# Reading the interface of a minibinder against endonuclease YncB

The starting design is a helical minibinder of 78 residues, modelled against the endonuclease YncB from Ancylobacter, a member of the thermonuclease family.

Target sequence: MIRTAILLAALLASGTARAEIRVLDGDTIVVEHEHIRLVGFNAPETAHASCEAERRLGALAKARLTDLLLAACGPLDRAGASCMDLAREPRKDRYGRSLARLSLGGMDVAAILIGDRLAEPYVCPAGRCPRRLDWCRGKPGEAPP

Starting design: MSAREKARRILSRLSPEDRERVLDLVLAASEVGMSPAKVRTLLRAQLSEEDRRRFHAELVEEGGEELFRALKEEAERR

In silico complex, binder last:
Amino acid sequence: MIRTAILLAALLASGTARAEIRVLDGDTIVVEHEHIRLVGFNAPETAHASCEAERRLGALAKARLTDLLLAACGPLDRAGASCMDLAREPRKDRYGRSLARLSLGGMDVAAILIGDRLAEPYVCPAGRCPRRLDWCRGKPGEAPP
Amino acid sequence: MSAREKARRILSRLSPEDRERVLDLVLAASEVGMSPAKVRTLLRAQLSEEDRRRFHAELVEEGGEELFRALKEEAERR
Repeated sequence: MIRTAILLAALLASGTARAEIRVLDGDTIVVEHEHIRLVGFNAPETAHASCEAERRLGALAKARLTDLLLAACGPLDRAGASCMDLAREPRKDRYGRSLARLSLGGMDVAAILIGDRLAEPYVCPAGRCPRRLDWCRGKPGEAPP
Repeated sequence: MSAREKARRILSRLSPEDRERVLDLVLAASEVGMSPAKVRTLLRAQLSEEDRRRFHAELVEEGGEELFRALKEEAERR
């Protein structure tokens, strides 16, 4: 299916900018080709979860972030260019990701996810990162996937 | 149709991947106290286009608290 011809015609008709957004997990997105770690919070892991409870919460955090982006940006394969307020830090992390604080419609995404109990506050002063919350605390002995 | 029967009907008609995704989201949502209405919205966004189209009526149905409880019970039986 050739969507390139439609996009080319749209570009010729207006200066409307669009971007593809992918949500990798509850605290990581990709905008076009830029991998962005969202700062201010830490979401439960999915692929590297230590237990099933953590994996399920990570999946819910990812779903919640996706829902927030859909509401603010429309379809994520062609999101409006200005739907996100990304306050980027000047340096990338050791994995080459951008670090940015995300706001949507003036609402801080970190605050939303923390308030939903799907993330913990997480800051790394002077590059020193605290230990992450143990999302498996209440479920000792639960088998991993 | 009871909520339990409706939950089993929905789950039996989903792809295996979407079935597991639905059950996982229902358990996590229960743990954080998320409302059934918000859970239904998130589930619609997570299902494949085929499964969304197949189950659109069930996913928009009002009175979802009993369905959510029934889905939670099915997830706990896994």

The binder sets its second and third helices against a helical stretch of the target running from Arg55 to Leu70. On helix 2, the binder's Asp24 forms a salt bridge with the target's Arg55, while Leu25, Leu27 and Ala28 cover the target surface from Arg56 to Leu60. The binder's Val32 reaches the target loop bearing Arg117 and Leu118, and its Met34, between the helices, leans on the target's Leu60. From helix 3, Leu42 and Gln46 meet the target's Ala63, Arg64 and Asp67.

Every structure and outcome here is computed, and none rests on a binding measurement. Each trial makes substitutions in the binder and is compared with the running best, initially the starting design.

## Trial 1: E31D, L42F and Q46E

Glu31, on helix 2, only grazes the target's Arg117. On helix 3, Leu42 rests against the target's Arg64 and Asp67, and Gln46 against its Ala63.

The variant is far inferior by the score. Asp31 makes no lasting contact, Glu46 stays on Ala63, and Phe42 extends to the target's Leu60 and Ala63. The binder's Arg44 gains a salt bridge with Asp67, while its Val32 loses Leu118. The added contacts do not explain the decline, and no single substitution can be blamed.

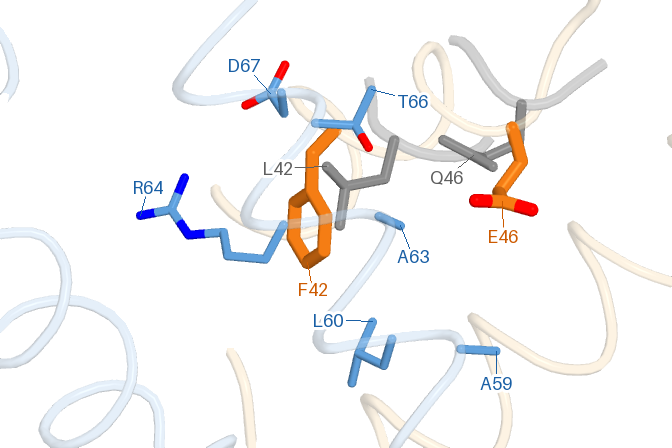
L42F and Q46E near the target's Leu60, Ala63, Arg64 and Asp67, with old side chains in gray, new ones in orange and target residues in blue. Only one of the repeated predictions is pictured each time, with dashes for its possible hydrogen bonds; the description keeps to bonds found in a majority of the models.

## Trial 2: A28V, M34L and T41H

Ala28 nestles among the target's Arg56, Leu57 and Leu60. Met34 also touches Leu60, and Thr41, on helix 3, brushes the target's Asp67.

By the score, this combination is far inferior, and the binder cannot be placed reliably. Crowding is a plausible cause, since valine adds methyl groups where alanine already meets the target, but the other substitutions may contribute.

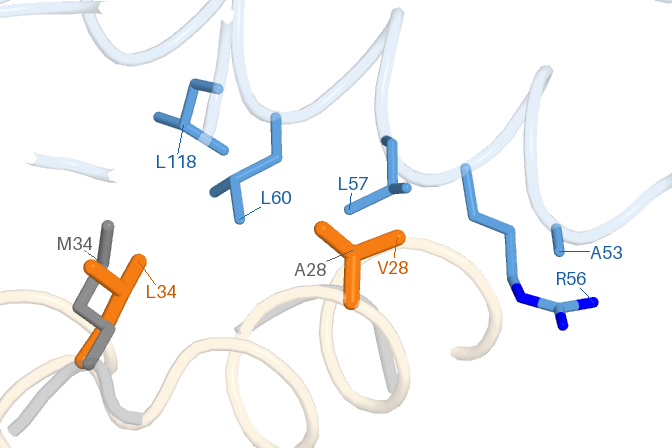
A28V and M34L, laid onto the earlier design's pose, with the target's Arg56, Leu57, Leu60 and Leu118.

## Trial 3: L27A, A29S and M34I

Leu27 lies against the target's Arg56. Ala29, also on helix 2, is just within reach of the target's Leu60, the partner of Met34.

The result is far inferior to the running best by the score, with no dependable binding position. Alanine offers Arg56 less cover, serine brings a hydroxyl near a nonpolar residue, and isoleucine lacks methionine's flexible reach. Any of these could matter.

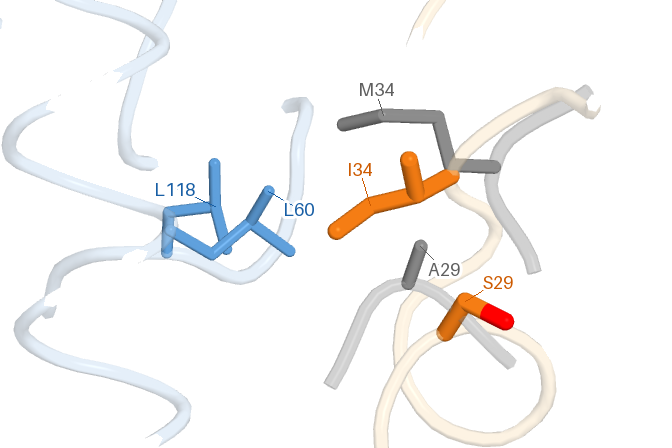
M34I and A29S, overlaid on the earlier design's pose, beside the target's Leu60 and Leu118.

## Trial 4: L27K, M34L and A45S

Leu27 and Met34 contact the target's Arg56 and Leu60, respectively. Ala45, on helix 3, skims the target's Leu70.

The score marks this variant as far inferior, and its placement is uncertain. Lys27 could be repelled by Arg56. Every variant that replaces Met34 has also fared badly, though always with other substitutions present.

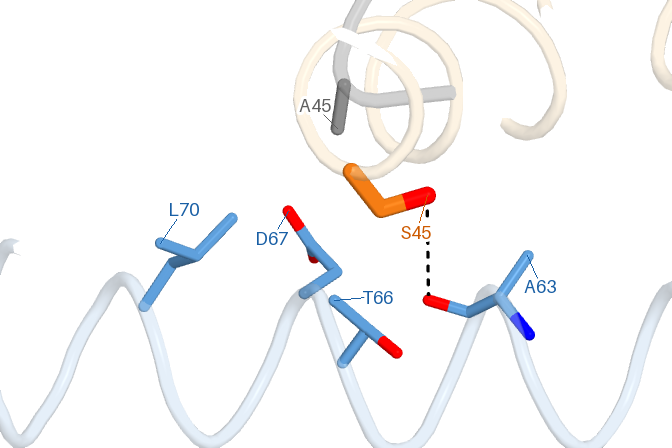
A45S near the target's Ala63, Thr66, Asp67 and Leu70.

## Trial 5: A29V

Ala29, which has only marginal contact with the target's Leu60, becomes the larger valine.

This one substitution leaves the design far inferior by the score, without a trustworthy model of the complex. Light contact evidently need not mean spare room. Valine may crowd the interface or the binder's own core, and its branch next to the backbone suits a helix less well.

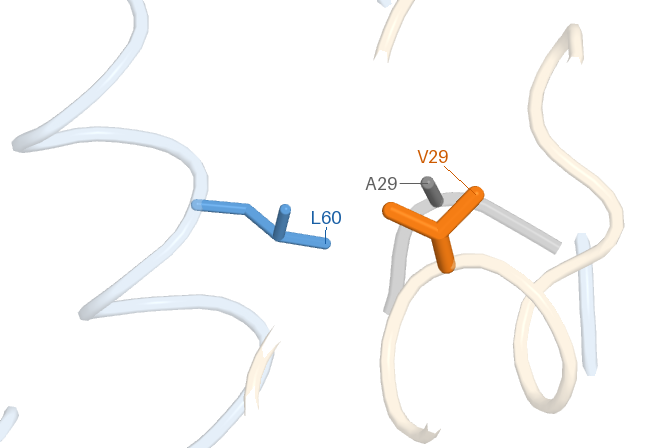
A29V beside the target's Leu60.

## Trial 6: Q46F and L59F

Gln46 touches the target's Ala63, whereas the binder's Leu59, in helix 5, has no regular contact with the target.

The pair proves far inferior by the score. Neither phenylalanine settles against the target, and the binder's Leu25 loses the target's Ala59, although Met34 gains Leu118. The ring at position 46 may fit poorly, or the one at 59 may disturb the binder's fold.

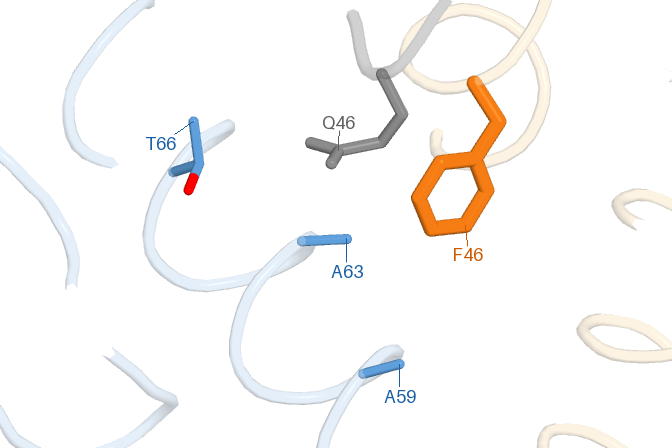
Q46F with the target's Ala59, Ala63 and Thr66.

## Trial 7: D24E

Asp24 pairs with the target's Arg55 and lies against its Arg56. Glutamate keeps the negative charge and adds a methylene group.

The design comes out far inferior by the score, and no convincing docked arrangement emerges. Charge alone is therefore not enough. Aspartate's length probably puts the carboxylate where these arginines can use it.

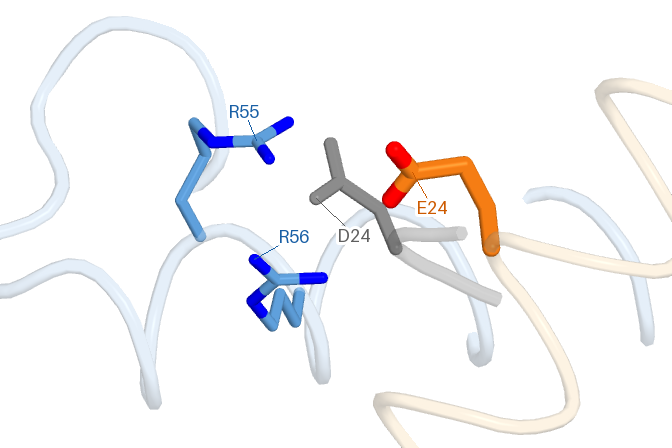
D24E next to the target's Arg55 and Arg56.

## Trial 8: Q46E and R78Y

Gln46 sits on the target's Ala63. Arg78, the binder's last residue, has no steady partner on the target.

This variant is superior by the score and becomes the running best, carrying both substitutions forward. Glu46 keeps the Ala63 contact and Tyr78 finds none, so contacts do not explain the gain. Both substitutions make the binder more negative, which might suit this arginine-rich site, but their effects cannot be separated. Q46E also appeared in trial 1, a reminder that a poor combination does not rule out each of its members.

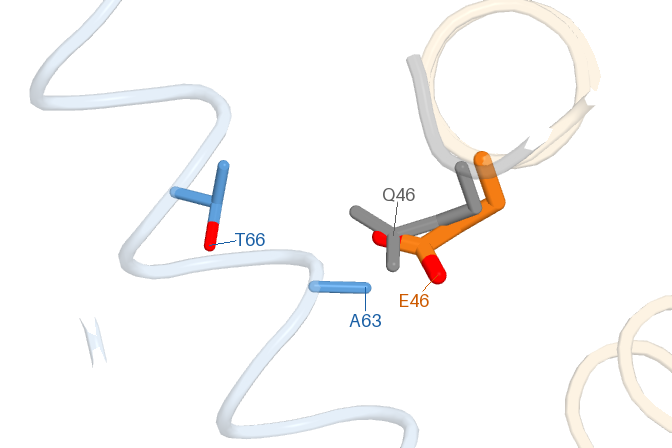
Q46E near the target's Ala63 and Thr66.

## Trial 9: A29L

Ala29, at the fringe of the target's Leu60, is exchanged for leucine.

By the score the variant is far inferior, and the prediction finds no secure position for it. Leucine is comfortable in helices, so bulk is the likelier problem it shares with valine.

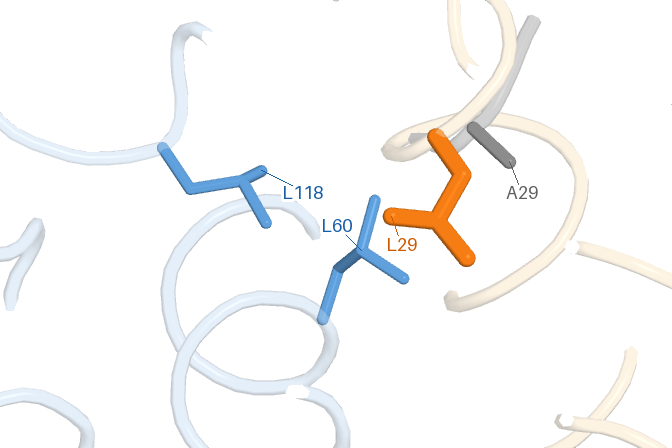
A29L, laid onto the earlier design's pose, with the target's Leu60 and Leu118.

## Trial 10: L42I

Leu42 lies against the target's Arg64 and Asp67. Isoleucine has the same size but branches closer to the backbone.

The substitution is superior by the score, and I42 joins the running best. Ile42 keeps its predecessor's partners and adds the target's Leu60 and Ala63, while the binder's Thr41 gains a hydrogen bond to Asp67. The new shape probably seats helix 3 more snugly. Phenylalanine reached the same residues in a far inferior combination, so touching them is no guarantee.

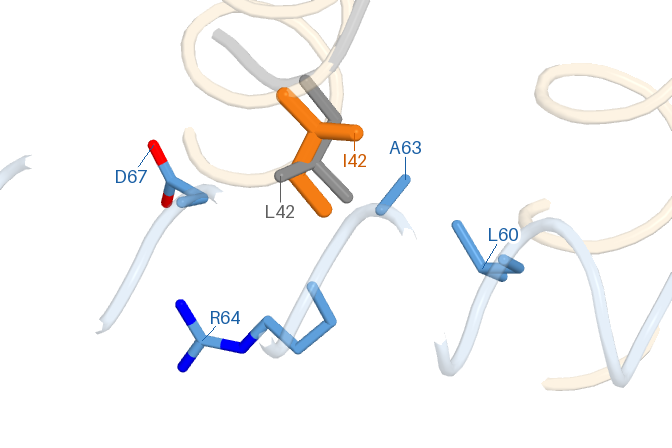
L42I among the target's Leu60, Ala63, Arg64 and Asp67.

## Trial 11: D24K and A28Y

In the running best, Asp24 forms salt bridges with the target's Arg55 and Arg56, and Ala28 fits against its Arg56, Leu57 and Leu60.

Together the substitutions are far inferior by the score, and the binder's position becomes unreliable. Lysine would face the arginines with a like charge, and tyrosine would put a ring in a space that fits a methyl group. Either might suffice.

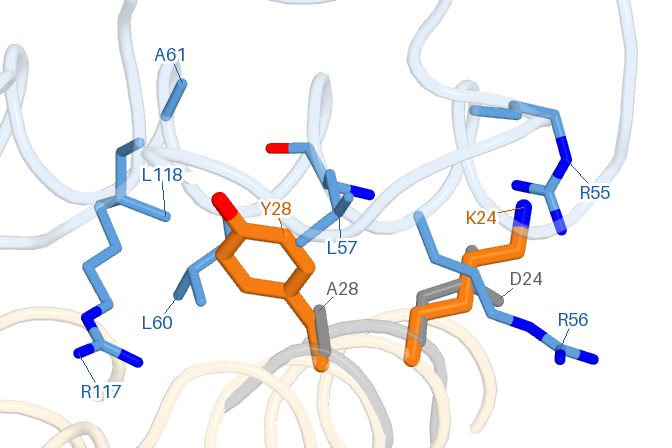
A28Y and D24K, superimposed on the earlier design's pose, near the target's Arg55, Arg56, Leu57 and Leu60.

## Trial 12: T41S

Thr41 donates a hydrogen bond to the target's Asp67. Serine retains the hydroxyl and drops the methyl group.

The score is essentially unchanged, and the running best keeps threonine. Ser41 makes the same hydrogen bond, although Ile42 slips off the target's Leu60. The methyl group appears dispensable.

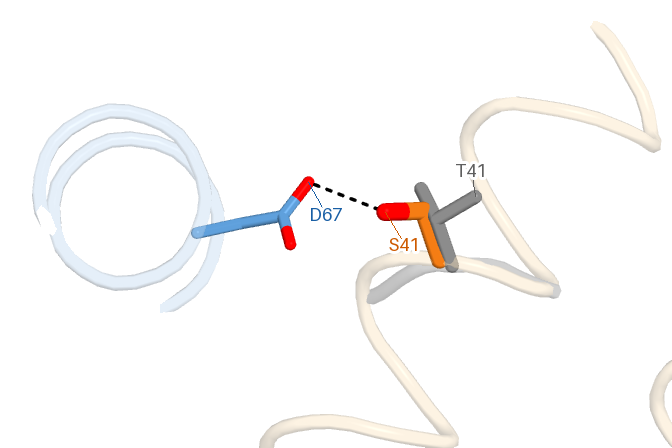
T41S beside the target's Asp67.

## Trial 13: D24N and L25A

Asp24 pairs with the target's Arg55 and Arg56, while Leu25 spans its Ala59, Leu60 and Ala63.

This design is far inferior by the score and has no well-defined placement. Asparagine removes the charge needed for salt bridges, and alanine removes most of a hydrophobic side chain. Helix 2 probably loses both kinds of support.

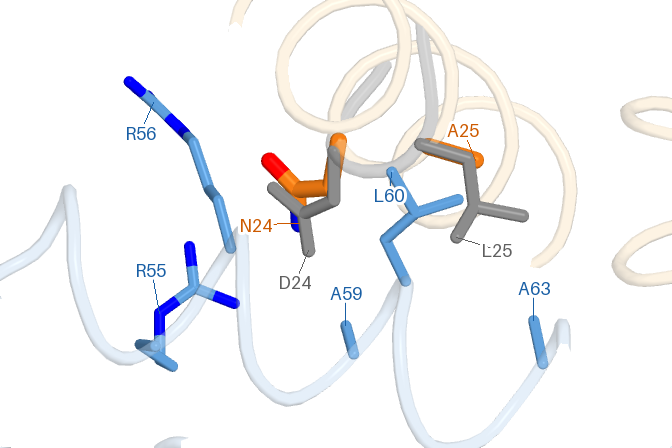
L25A and D24N, overlaid on the earlier design's pose, with the target's Arg55, Arg56, Ala59, Leu60 and Ala63.

## Trial 14: T41S, F55H and Y78R

Thr41 is hydrogen-bonded to the target's Asp67. The binder's Phe55 and Tyr78, both outside its helices, make no persistent target contact, and Y78R restores the original residue.

The combination is superior by the score, so all three substitutions pass into the running best. Ser41 keeps the hydrogen bond, and neither His55 nor Arg78 engages the target. Since T41S alone made little difference, the gain may involve indirect effects from positions 55 or 78, but the contacts offer no explanation.

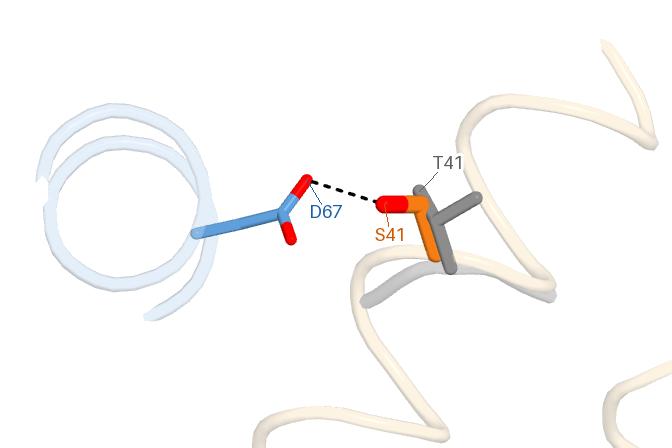
T41S and the target's Asp67.

## Trial 15: D24E, L25V and A28V

All three positions lie on helix 2. Asp24 pairs with the target's Arg55, Leu25 covers its Ala59, Leu60 and Ala63, and Ala28 meets its Arg56, Leu57 and Leu60.

The score puts the variant far below the running best, with no credible docking geometry. D24E was already damaging alone, so the result says little about the valines.

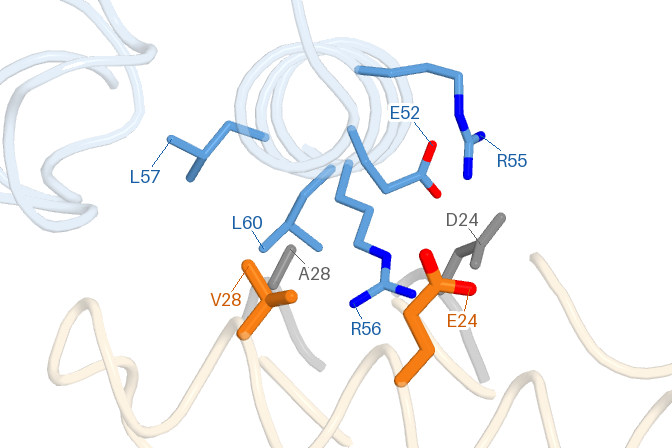
A28V and D24E near the target's Arg55, Arg56, Leu57 and Leu60.

## Trial 16: S41I

Ser41, hydrogen-bonded to the target's Asp67, is replaced by nonpolar isoleucine.

The outcome is far inferior by the score. Ile41 touches Asp67 but cannot donate a side-chain hydrogen bond. The binder's Leu27, Lys38 and Ile42 also lose their packing against the target's Arg56, Arg64 and Asp67, respectively. With serine and threonine both accepted, the position seems to need a small side chain bearing a hydroxyl.

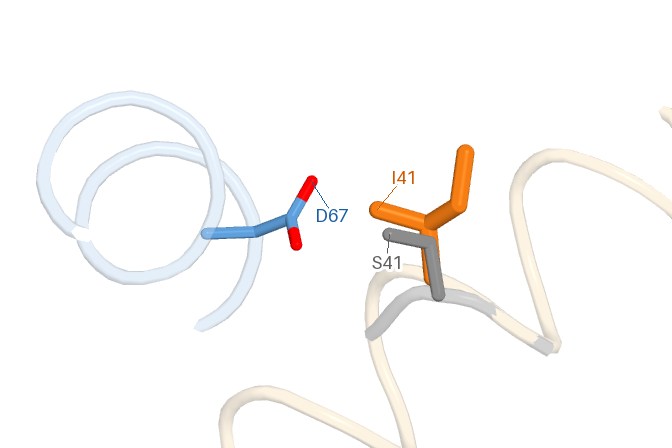
S41I against the target's Asp67.

## Trial 17: A28G, K38F and R78Q

Ala28 contacts the target's Arg56, Leu57 and Leu60. Lys38, on helix 3, lies against the target's like-charged Arg64 and forms a salt bridge with its Asp116. Arg78 has no steady target contact.

Far inferior by the score, this variant also sits differently on the target. Gly28 only skims Arg56 and Leu60, Phe38 touches Arg64 and Asp116 without a salt bridge, and Gln78 stays unengaged. The binder's Leu27 and Val32 lose Arg56 and Arg117. Losing alanine's methyl group and lysine's charge may both contribute.

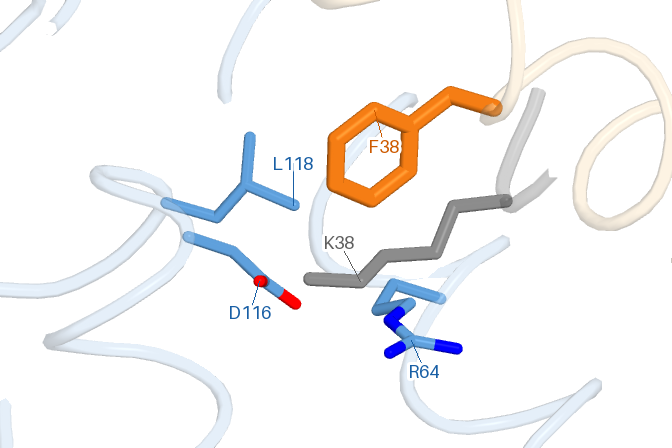
K38F with the target's Arg64, Asp116 and Leu118.

## Trial 18: E31R, I42L and E46M

Glu31 is barely in contact with the target's Arg117. Ile42 spans the target's Leu60, Ala63, Arg64 and Asp67, and Glu46 rests on Ala63.

By the score, the set is far inferior. Arg31 reaches the target's Leu57 and hydrogen-bonds to the backbone of its Trp135, and Met46 stays on Ala63, but Leu42 gives up Leu60 and Ala63. Undoing L42I probably accounts for some of the loss, and trading away negative charges near target arginines may add to it.

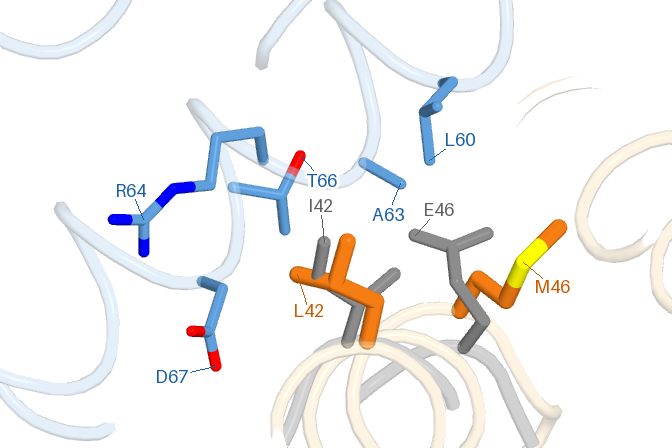
I42L and E46M near the target's Leu60, Ala63, Arg64 and Asp67.

## The final design

The best design overall comes from trial 14 and differs from the start by T41S, L42I, Q46E and F55H. It is far superior to the starting design by the score, and its interface is predicted with confidence.

Final sequence: MSAREKARRILSRLSPEDRERVLDLVLAASEVGMSPAKVRSILRAELSEEDRRRHHAELVEEGGEELFRALKEEAERR

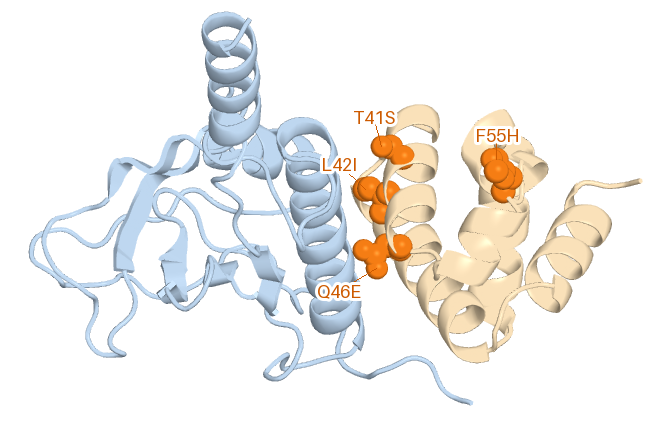
The final complex, with the target in pale blue, the binder in pale orange and the side chains that differ from the start as orange spheres.

## What this target wants from a binder

On helix 2, the predictions favor aspartate at position 24, facing the target's Arg55 and Arg56, and alanine at 29. They also favor keeping Leu25, Leu27, Ala28 and Met34 over the patch from Arg56 to Ala63, although these were changed only in combinations. Val32, which reaches the target's Arg117 and Leu118, is untested.

On helix 3, the predictions favor serine or threonine at 41 to hydrogen-bond with the target's Asp67, and isoleucine at 42 to span Leu60 to Asp67. Lys38, paired with the target's Asp116, and Glu46, against its Ala63, belong to the best design, but their separate contributions are unknown.

The clearest things to avoid are a longer acid at 24, added bulk at 29 and a bulky nonpolar residue at 41. Positive charge at 24 or 27 and any change of size at 28 also look unpromising, on weaker evidence.